Scientist: Which surface of the target, a STAS domain-containing protein from Methylocystaceae, does this minibinder cover?

Colleague: A mostly helical face, where hydrophobic patches lie among polar side chains, along with the adjoining loops. All structures and binding changes here are a model's predictions, not observations.

Scientist: The target sequence is: MDGSNICSGDALVLPEALDLREAAPLAARLLSCRGEQLRIDASNVKKIGVQCIQVIVSAYLTWERDGVTLSLVEPSREFREAFATVGLDISKFTEKEVTK

The starting binder is: MSLLEKVLKELFIEAFNEIGGEPSLEAKNEYEVASYIAEQIPGQKITEKRVKKIAKLFEGQSEYAEKKLLKAYKEYEKENN

Predicted complex (target, then binder):
């Protein structure tokens, strides 16, 4: 049964470039993890366009509706700047688990 | 809803629809994703410089996005006096 949780590893690591061509593969990768707790590692991101931002927002809203945790971990400066530019509060997307 | 917010929604919807493959997760409603993002704008300080930075994120269509956003920005600026 261990093969059924392909996204149960540490984090889904984003590539350096998240342009239009990467949006569909990213969406497919995220969809394959739907229903599972997910950490998205954005530390390698050097460039991101609106399509990939929209895919990530779509995933965030999907996981939120499912009642399952999705979080961005270690977002790069470029990633943070792009989110801020479009008006997104990235703190809503980072680690949300309550730590006691 | 301001003209700037409406134009942003239109641009995000157009951009989402250009994604190949199967981009929808829960966002089979691309309008919901566009609205979520665009609705952040009215409560923030928006400058012409920031509008141009936003347009650059529409890679490949940055000139088109800039033209539409700057036109809408001028109306937004009037409405928020």
């Amino acid at each position: 049964m261990d093969g059924s949780n392909i996204c149960s590893g540490d984090a889904l690591v984003l590539p350096e470039a998240l342009d239009l061509r990467e949006a569909a593969p990213l969406a497919a990768r995220l969809l394959s993890c739907r229903g599972e707790q997910l950490r998205i590692d954005a530390s390698n991101v050097k460039k991101i366009g609106v399509q990939c931002i929209q895919v990530i927002v779509s995933a965030y809203l999907t996981w939120e509706r499912d009642g399952v945790t999705l979080s961005l971990v270690e977002p790069s400066r470029e990633f943070r700047e792009a989110f801020a530019t479009v008006g997104l509060d990235i703190s809503k997307f980072t680690e949300k688990e309550v730590t006691k | 809803m301001s003209l700037l917010e409406k134009v942003l929604k239109e641009l995000f919807i157009e951009a989402f629809n250009e994604i190949g493959g199967e981009p929808s997760l829960e966002a089979k409603n691309e309008y919901e994703v566009a609205s979520y993002i665009a609705e952040q704008i009215p409560g923030q300080k928006i400058t012409e410089k920031r509008v141009k930075k936003i347009a650059k994120l529409f890679e490949g269509q940055s000139e088109y996005a800039e033209k539409k956003l700057l036109k809408a920005y001028k109306e937004y600026e009037k409405e928020n006096n």

What happens with binder Ala15 to Gly in helix 1 and Lys53 to Gly in helix 3?

Colleague: Predicted affinity decreases. Ala15 rests against target Gln51, which glycine hardly reaches, while position 53 only grazes target Thr85 either way. Glycine's flexibility may also destabilize both helices.

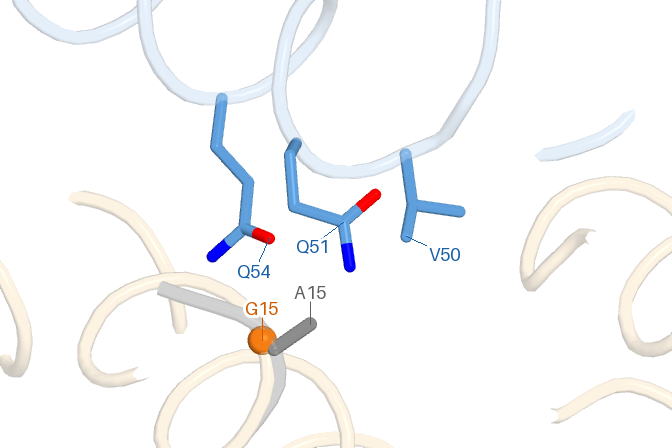
Ala15 to Gly near target Val50, Gln51 and Gln54, with the old side chain gray, the new orange and target residues blue. Only one of the repeated predictions is pictured each time, with dashes for its possible hydrogen bonds; the text follows the consensus of the predictions, so the two can differ.

Scientist: What about Glu26 to Met in the loop after helix 1, Gln40 to Phe in helix 2 and Phe58 to Gln in helix 3?

Colleague: Computed binding goes down sharply. Met26 trades a salt bridge to target Arg34 for contacts with target Leu30, Leu31, Ala59 and Thr62, and Phe40 extends to target Leu88 and Lys92. Gln58 still meets target Val50, but a polar amide there may cost more than those additions bring.

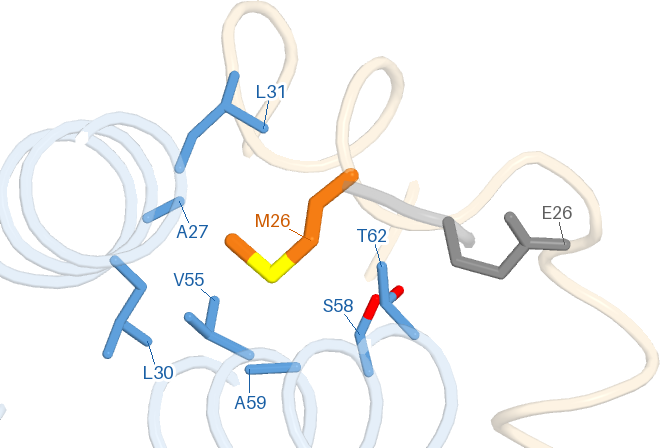
Glu26 to Met beside target Leu30, Leu31, Ala59 and Thr62.

Scientist: And Glu26 to Arg and Ala27 to Gly in the loop, with Arg50 to Ile in helix 3?

Colleague: That variant is far inferior by the score, and has no reliable pose. Arginine could repel target Arg34, and isoleucine cannot reproduce Arg50's side-chain hydrogen bonds to the backbone of target Ala84 and Thr85. Both explanations are tentative.

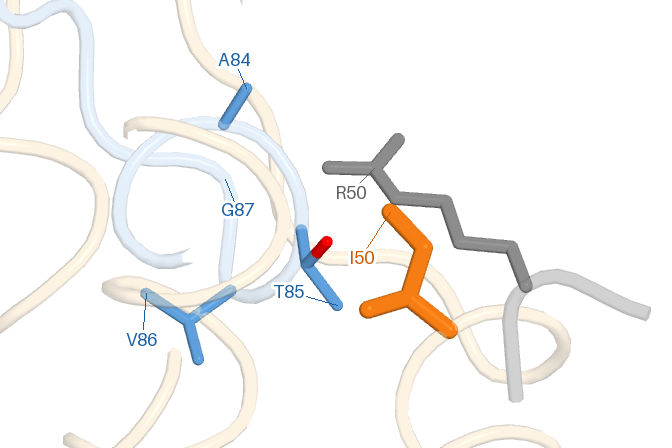
Arg50 to Ile, overlaid on the earlier pose, near target Ala84 and Thr85.

Scientist: How do Phe12 to Gln and Glu18 to Asp in helix 1 fare?

Colleague: They are expected to hurt badly, and the binder's placement becomes uncertain. Phe12 lies against target Val50, Gln54 and Val86, whereas Glu18 is peripheral, so I suspect the loss of hydrophobic cover.

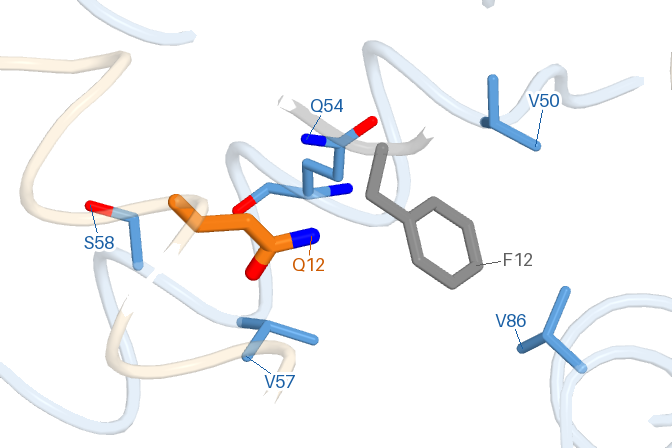
Phe12 to Gln, superimposed on the earlier pose, near target Val50, Gln54 and Val86.

Scientist: Suppose the loop takes Ala27 to Gly and Lys28 to Ala.

Colleague: Computed binding is essentially unchanged, so the start remains the working design. Previously Ala27 only brushes the target and Lys28 has no lasting contact. Now Gly27 makes backbone hydrogen bonds with target Thr62 and Arg65, and Ala28 with target Ser58 and Thr62. Why these bring no gain is unclear.

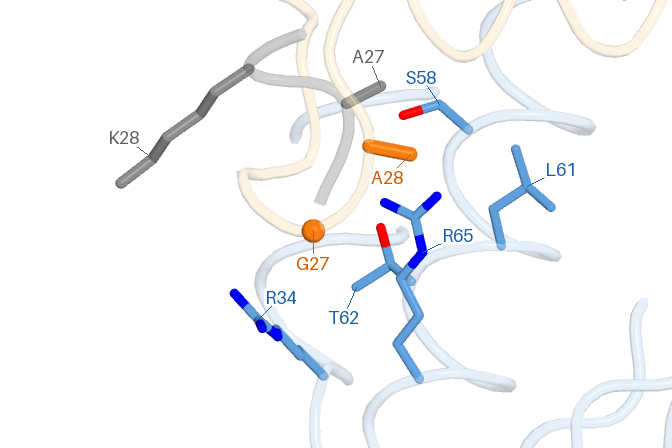
Lys28 to Ala and Ala27 to Gly near target Ser58, Thr62 and Arg65, with the old binder overlaid on the new pose.

Scientist: What of Ile19 to Leu in helix 1, with Leu25 to Lys and Asn29 to Asp in the loop?

Colleague: This variant is inferior by the score. Leu19 keeps target Ala23 and Gln51 but loses Ala24, and Asp29 scarcely reaches target Arg65. Lys25 abandons leucine's patch of target Leu30, Leu31, Ser58 and Ala59, plausibly because a charge suits that greasy surface poorly.

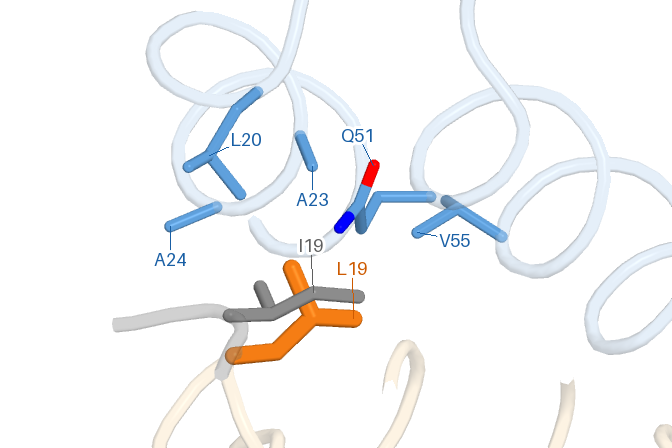
Ile19 to Leu near target Ala23, Ala24 and Gln51.

Scientist: And Pro23 to Ala, Glu26 to Leu and Lys28 to Ala, all in that loop?

Colleague: Predicted affinity increases, and this becomes the working design. Leu26 gives up the salt bridge to lie against target Leu31 and Ser58. Ala28 nestles against target Ser58 and Leu61, with backbone hydrogen bonds to Ser58 and Thr62, while binder position 23 stays marginal. A closer-fitting, more hydrophobic loop may be responsible, though no mutation is isolated.

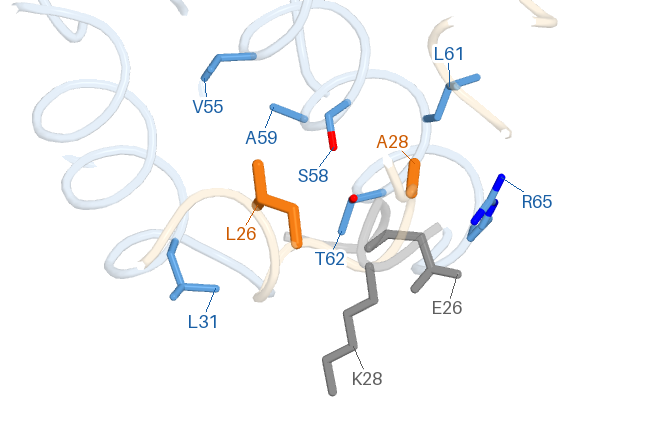
Glu26 to Leu and Lys28 to Ala against target Leu31, Ser58, Leu61 and Thr62.

Scientist: From there, what do Phe12 to Asp in helix 1 and Glu32 to Asp in helix 2 do?

Colleague: Computed binding drops steeply, with no trustworthy pose. Asp12 would put a charge against target Val50 and Val86, and the shorter Asp32 might not preserve glutamate's salt bridge to target Arg65.

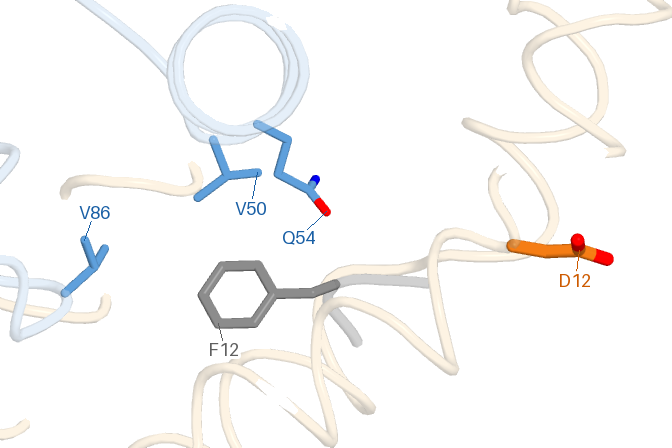
Phe12 to Asp, placed on the earlier pose, near target Val50, Gln54 and Val86.

Scientist: Take Arg50 to Ile with Leu57 to Asp, both in helix 3.

Colleague: Predicted affinity decreases greatly, and the pose is again unresolved. Leu57 sits on target Ala82 and Thr85 and shares a backbone hydrogen bond with target Val50. Burying aspartate there is probably costly, as is losing Arg50's hydrogen bonds.

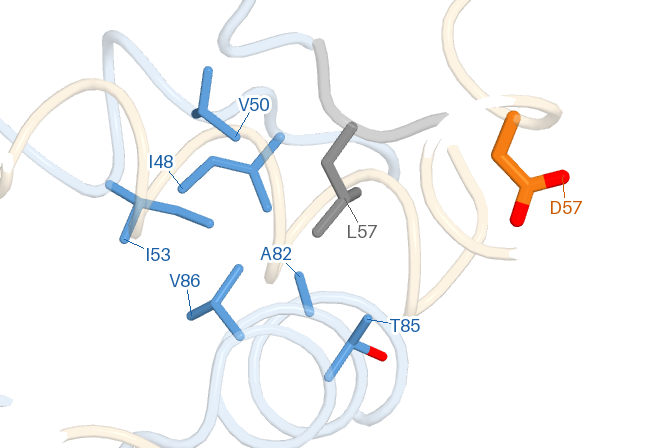
Leu57 to Asp, overlaid on the earlier pose, near target Val50, Ala82 and Thr85.

Scientist: How about Ile13 to Met in helix 1, Arg50 to Asn, and Glu59 to Asn just past helix 3?

Colleague: They are expected to hurt. Position 13 stays peripheral, but Asn50 loses arginine's hydrogen bonds. Asn59 lacks glutamate's packing against target Asp19 and Gly49 and its hydrogen bond to the backbone of target Leu20. Both asparagines may simply be too short.

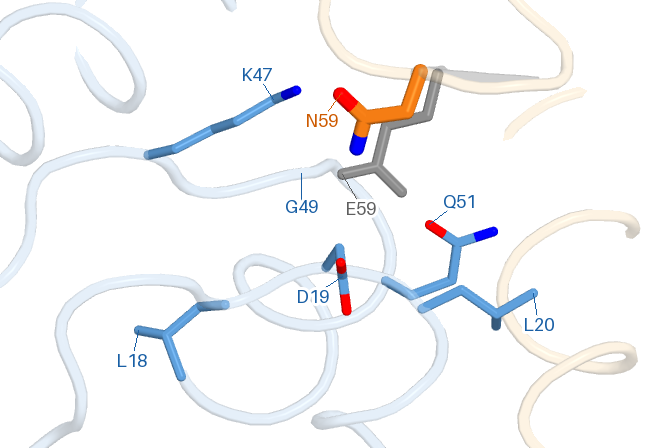
Glu59 to Asn near target Asp19, Leu20, Lys47 and Gly49.

Scientist: And Phe16 to Ser and Glu18 to Gln in helix 1, plus Leu26 to Tyr?

Colleague: By the score, that is much inferior. Ser16 replaces packing on target Gln54 with a hydrogen bond, and Gln18 keeps glutamate's bond to target Gln51. Tyr26 loses leucine's hold on the target, and binder Ala28 loses its bond to target Thr62, suggesting a displaced loop.

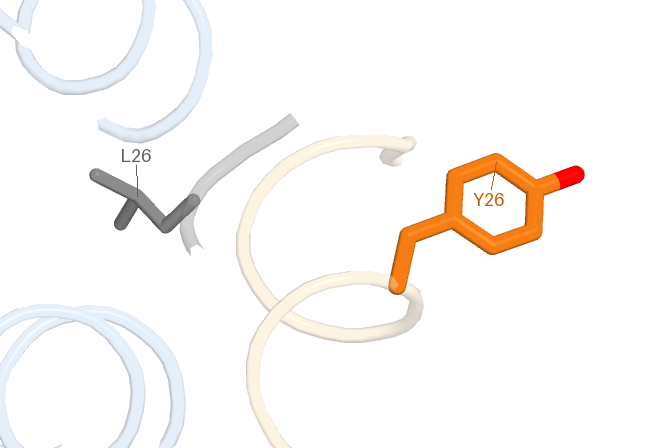
Leu26 to Tyr, with the old binder overlaid on the new pose and no target residue close enough to draw.

Scientist: What follows from Tyr36 to Leu in helix 2 and Phe58 to Met?

Colleague: A large decrease in predicted affinity. Tyr36 spans target Val57, Leu61, Leu88 and Phe93, but leucine reaches only Val57 and Leu61. Met58 still touches target Val50. Broad aromatic rings may cover these patches better than aliphatic chains do.

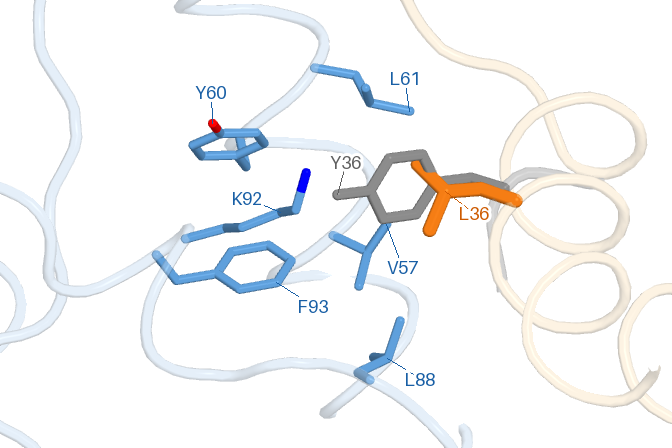
Tyr36 to Leu near target Val57, Leu61, Leu88 and Phe93.

Scientist: Consider Phe16 to Tyr, Ala27 to Leu and, in helix 2, Val33 to Tyr.

Colleague: Computed binding goes far down. Tyr16 adds target Val55 and Ser58, but Tyr33 retains only target Gln54, losing valine's contacts with Val57 and Ser58. Leu27 loses the backbone hydrogen bonds to target Thr62 and Arg65, and binder Ala28 leaves target Ser58 and Leu61. The extra bulk probably disrupts a snug fit.

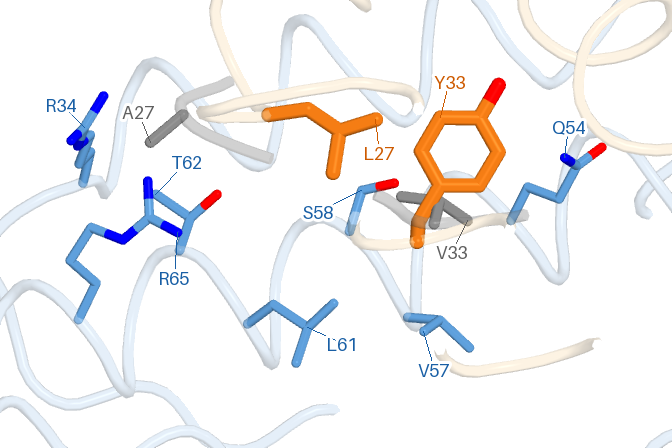
Val33 to Tyr and Ala27 to Leu near target Gln54, Val57, Ser58 and Thr62.

Scientist: What about Phe12 to Leu and Ile13 to Ala?

Colleague: Predicted affinity holds about level, and the working design stays. Leu12 loses target Val86 but keeps Val50 and Gln54, while position 13 remains marginal. Set beside the glutamine and aspartate variants, this suggests position 12 needs hydrophobicity more than a ring.

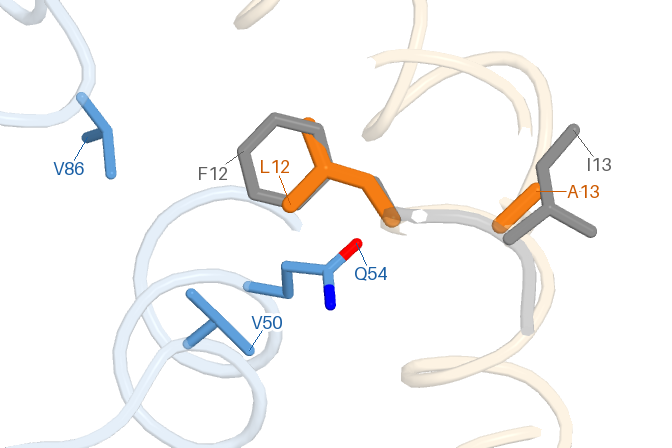
Phe12 to Leu and Ile13 to Ala near target Val50, Gln54 and Val86.

Scientist: And Ala15 to Thr, Phe16 to Asn and Glu59 to Asp?

Colleague: Together they are expected to hurt greatly. Thr15 still meets target Gln51, but Asn16 largely loses phenylalanine's contact with target Gln54. Asp59 keeps the bond to target Leu20 yet brings its negative charge close to target Asp19. Repulsion and lost packing could both contribute.

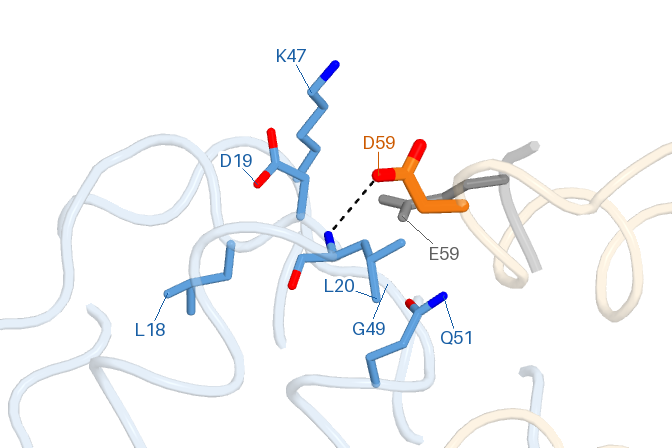
Glu59 to Asp near target Asp19, Leu20 and Gln51.

Scientist: How does the loop respond to Leu26 to Glu and Ala27 to Arg?

Colleague: Computed binding goes down. Glu26 regains the salt bridge to target Arg34 at the expense of packing on Leu31 and Ser58. Arg27 only skims target Arg65, and both it and binder Ala28 lose their hydrogen bonds to target Thr62. The salt bridge apparently cannot compensate.

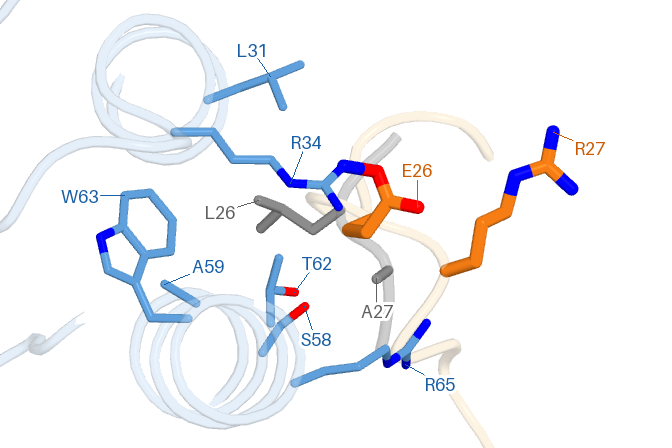
Leu26 to Glu and Ala27 to Arg near target Leu31, Arg34, Thr62 and Arg65.

Scientist: What of Ala28 to Gln with Leu57 to Val?

Colleague: The pair is inferior by the score. Gln28 lies against target Arg65, giving up alanine's contacts with Ser58, Leu61 and Thr62. Like lysine, it may be too long to tuck in. Binder Val57 keeps its backbone hydrogen bond but shifts from target Ala82 and Thr85 to Val50 and Val86.

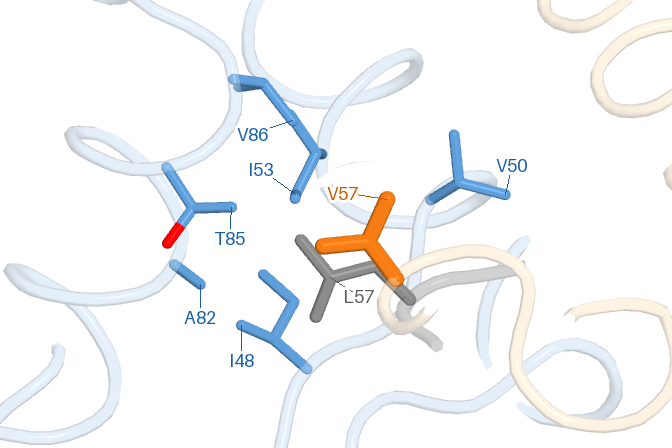
Leu57 to Val near target Val50, Ala82, Thr85 and Val86.

Scientist: And Ala27 to Gly with Pro42 to Met in helix 2?

Colleague: That variant is superior by the score and becomes the working design. Gly27 keeps the backbone hydrogen bond to target Thr62, though not to Arg65, and binder Leu26 gains target Leu30. Neither residue at position 42 contacts the target steadily. Replacing proline might relax the helix, but the contacts do not clearly explain the gain.

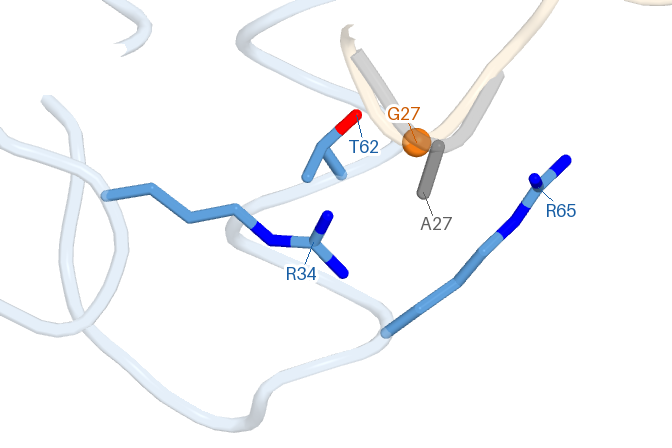
Ala27 to Gly near target Arg34, Thr62 and Arg65.

Scientist: Which design is best overall?

Colleague: That one, carrying Pro23 to Ala, Glu26 to Leu, Ala27 to Gly, Lys28 to Ala and Pro42 to Met. Its modelled interface is confident and its predicted affinity far above the start's. Its sequence is: MSLLEKVLKELFIEAFNEIGGEASLLGANEYEVASYIAEQIMGQKITEKRVKKIAKLFEGQSEYAEKKLLKAYKEYEKENN

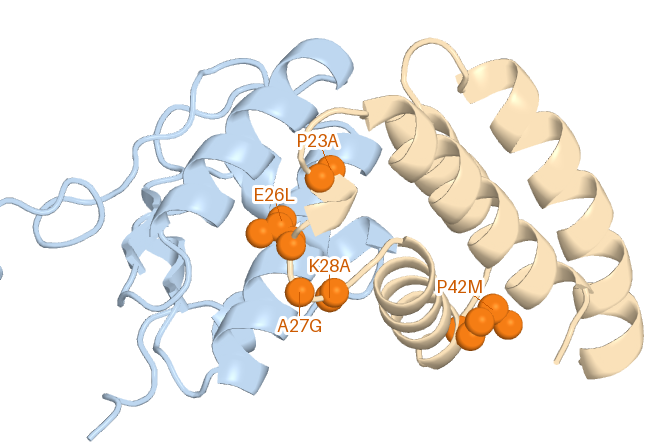
The final complex, with the target pale blue, the binder pale orange and side chains that differ from the start as orange spheres.

Scientist: So what does this target want from a binder?

Colleague: The predictions favor hydrophobic cover over target Val50, Gln54, Val57 and Leu61: phenylalanine or leucine at binder position 12, Phe16 and Phe58, a compact Val33 and a broad Tyr36. Binder Leu57 suits the surface around target Thr85. In the loop, they favor leucines at 25 and 26 against target Leu31, then small residues at 27 and 28 that let the backbone approach target Ser58 and Thr62. Long charged side chains suit the edges, with binder Glu32 reaching target Arg65, Arg50 the backbone of target Thr85, and Glu59 the loop around target Gly49.

Since the mutations come in groups, these preferences are inferences. They argue against polar replacements on the hydrophobic patches, bulk at binder positions 27, 28 and 33, and shortening those charged side chains.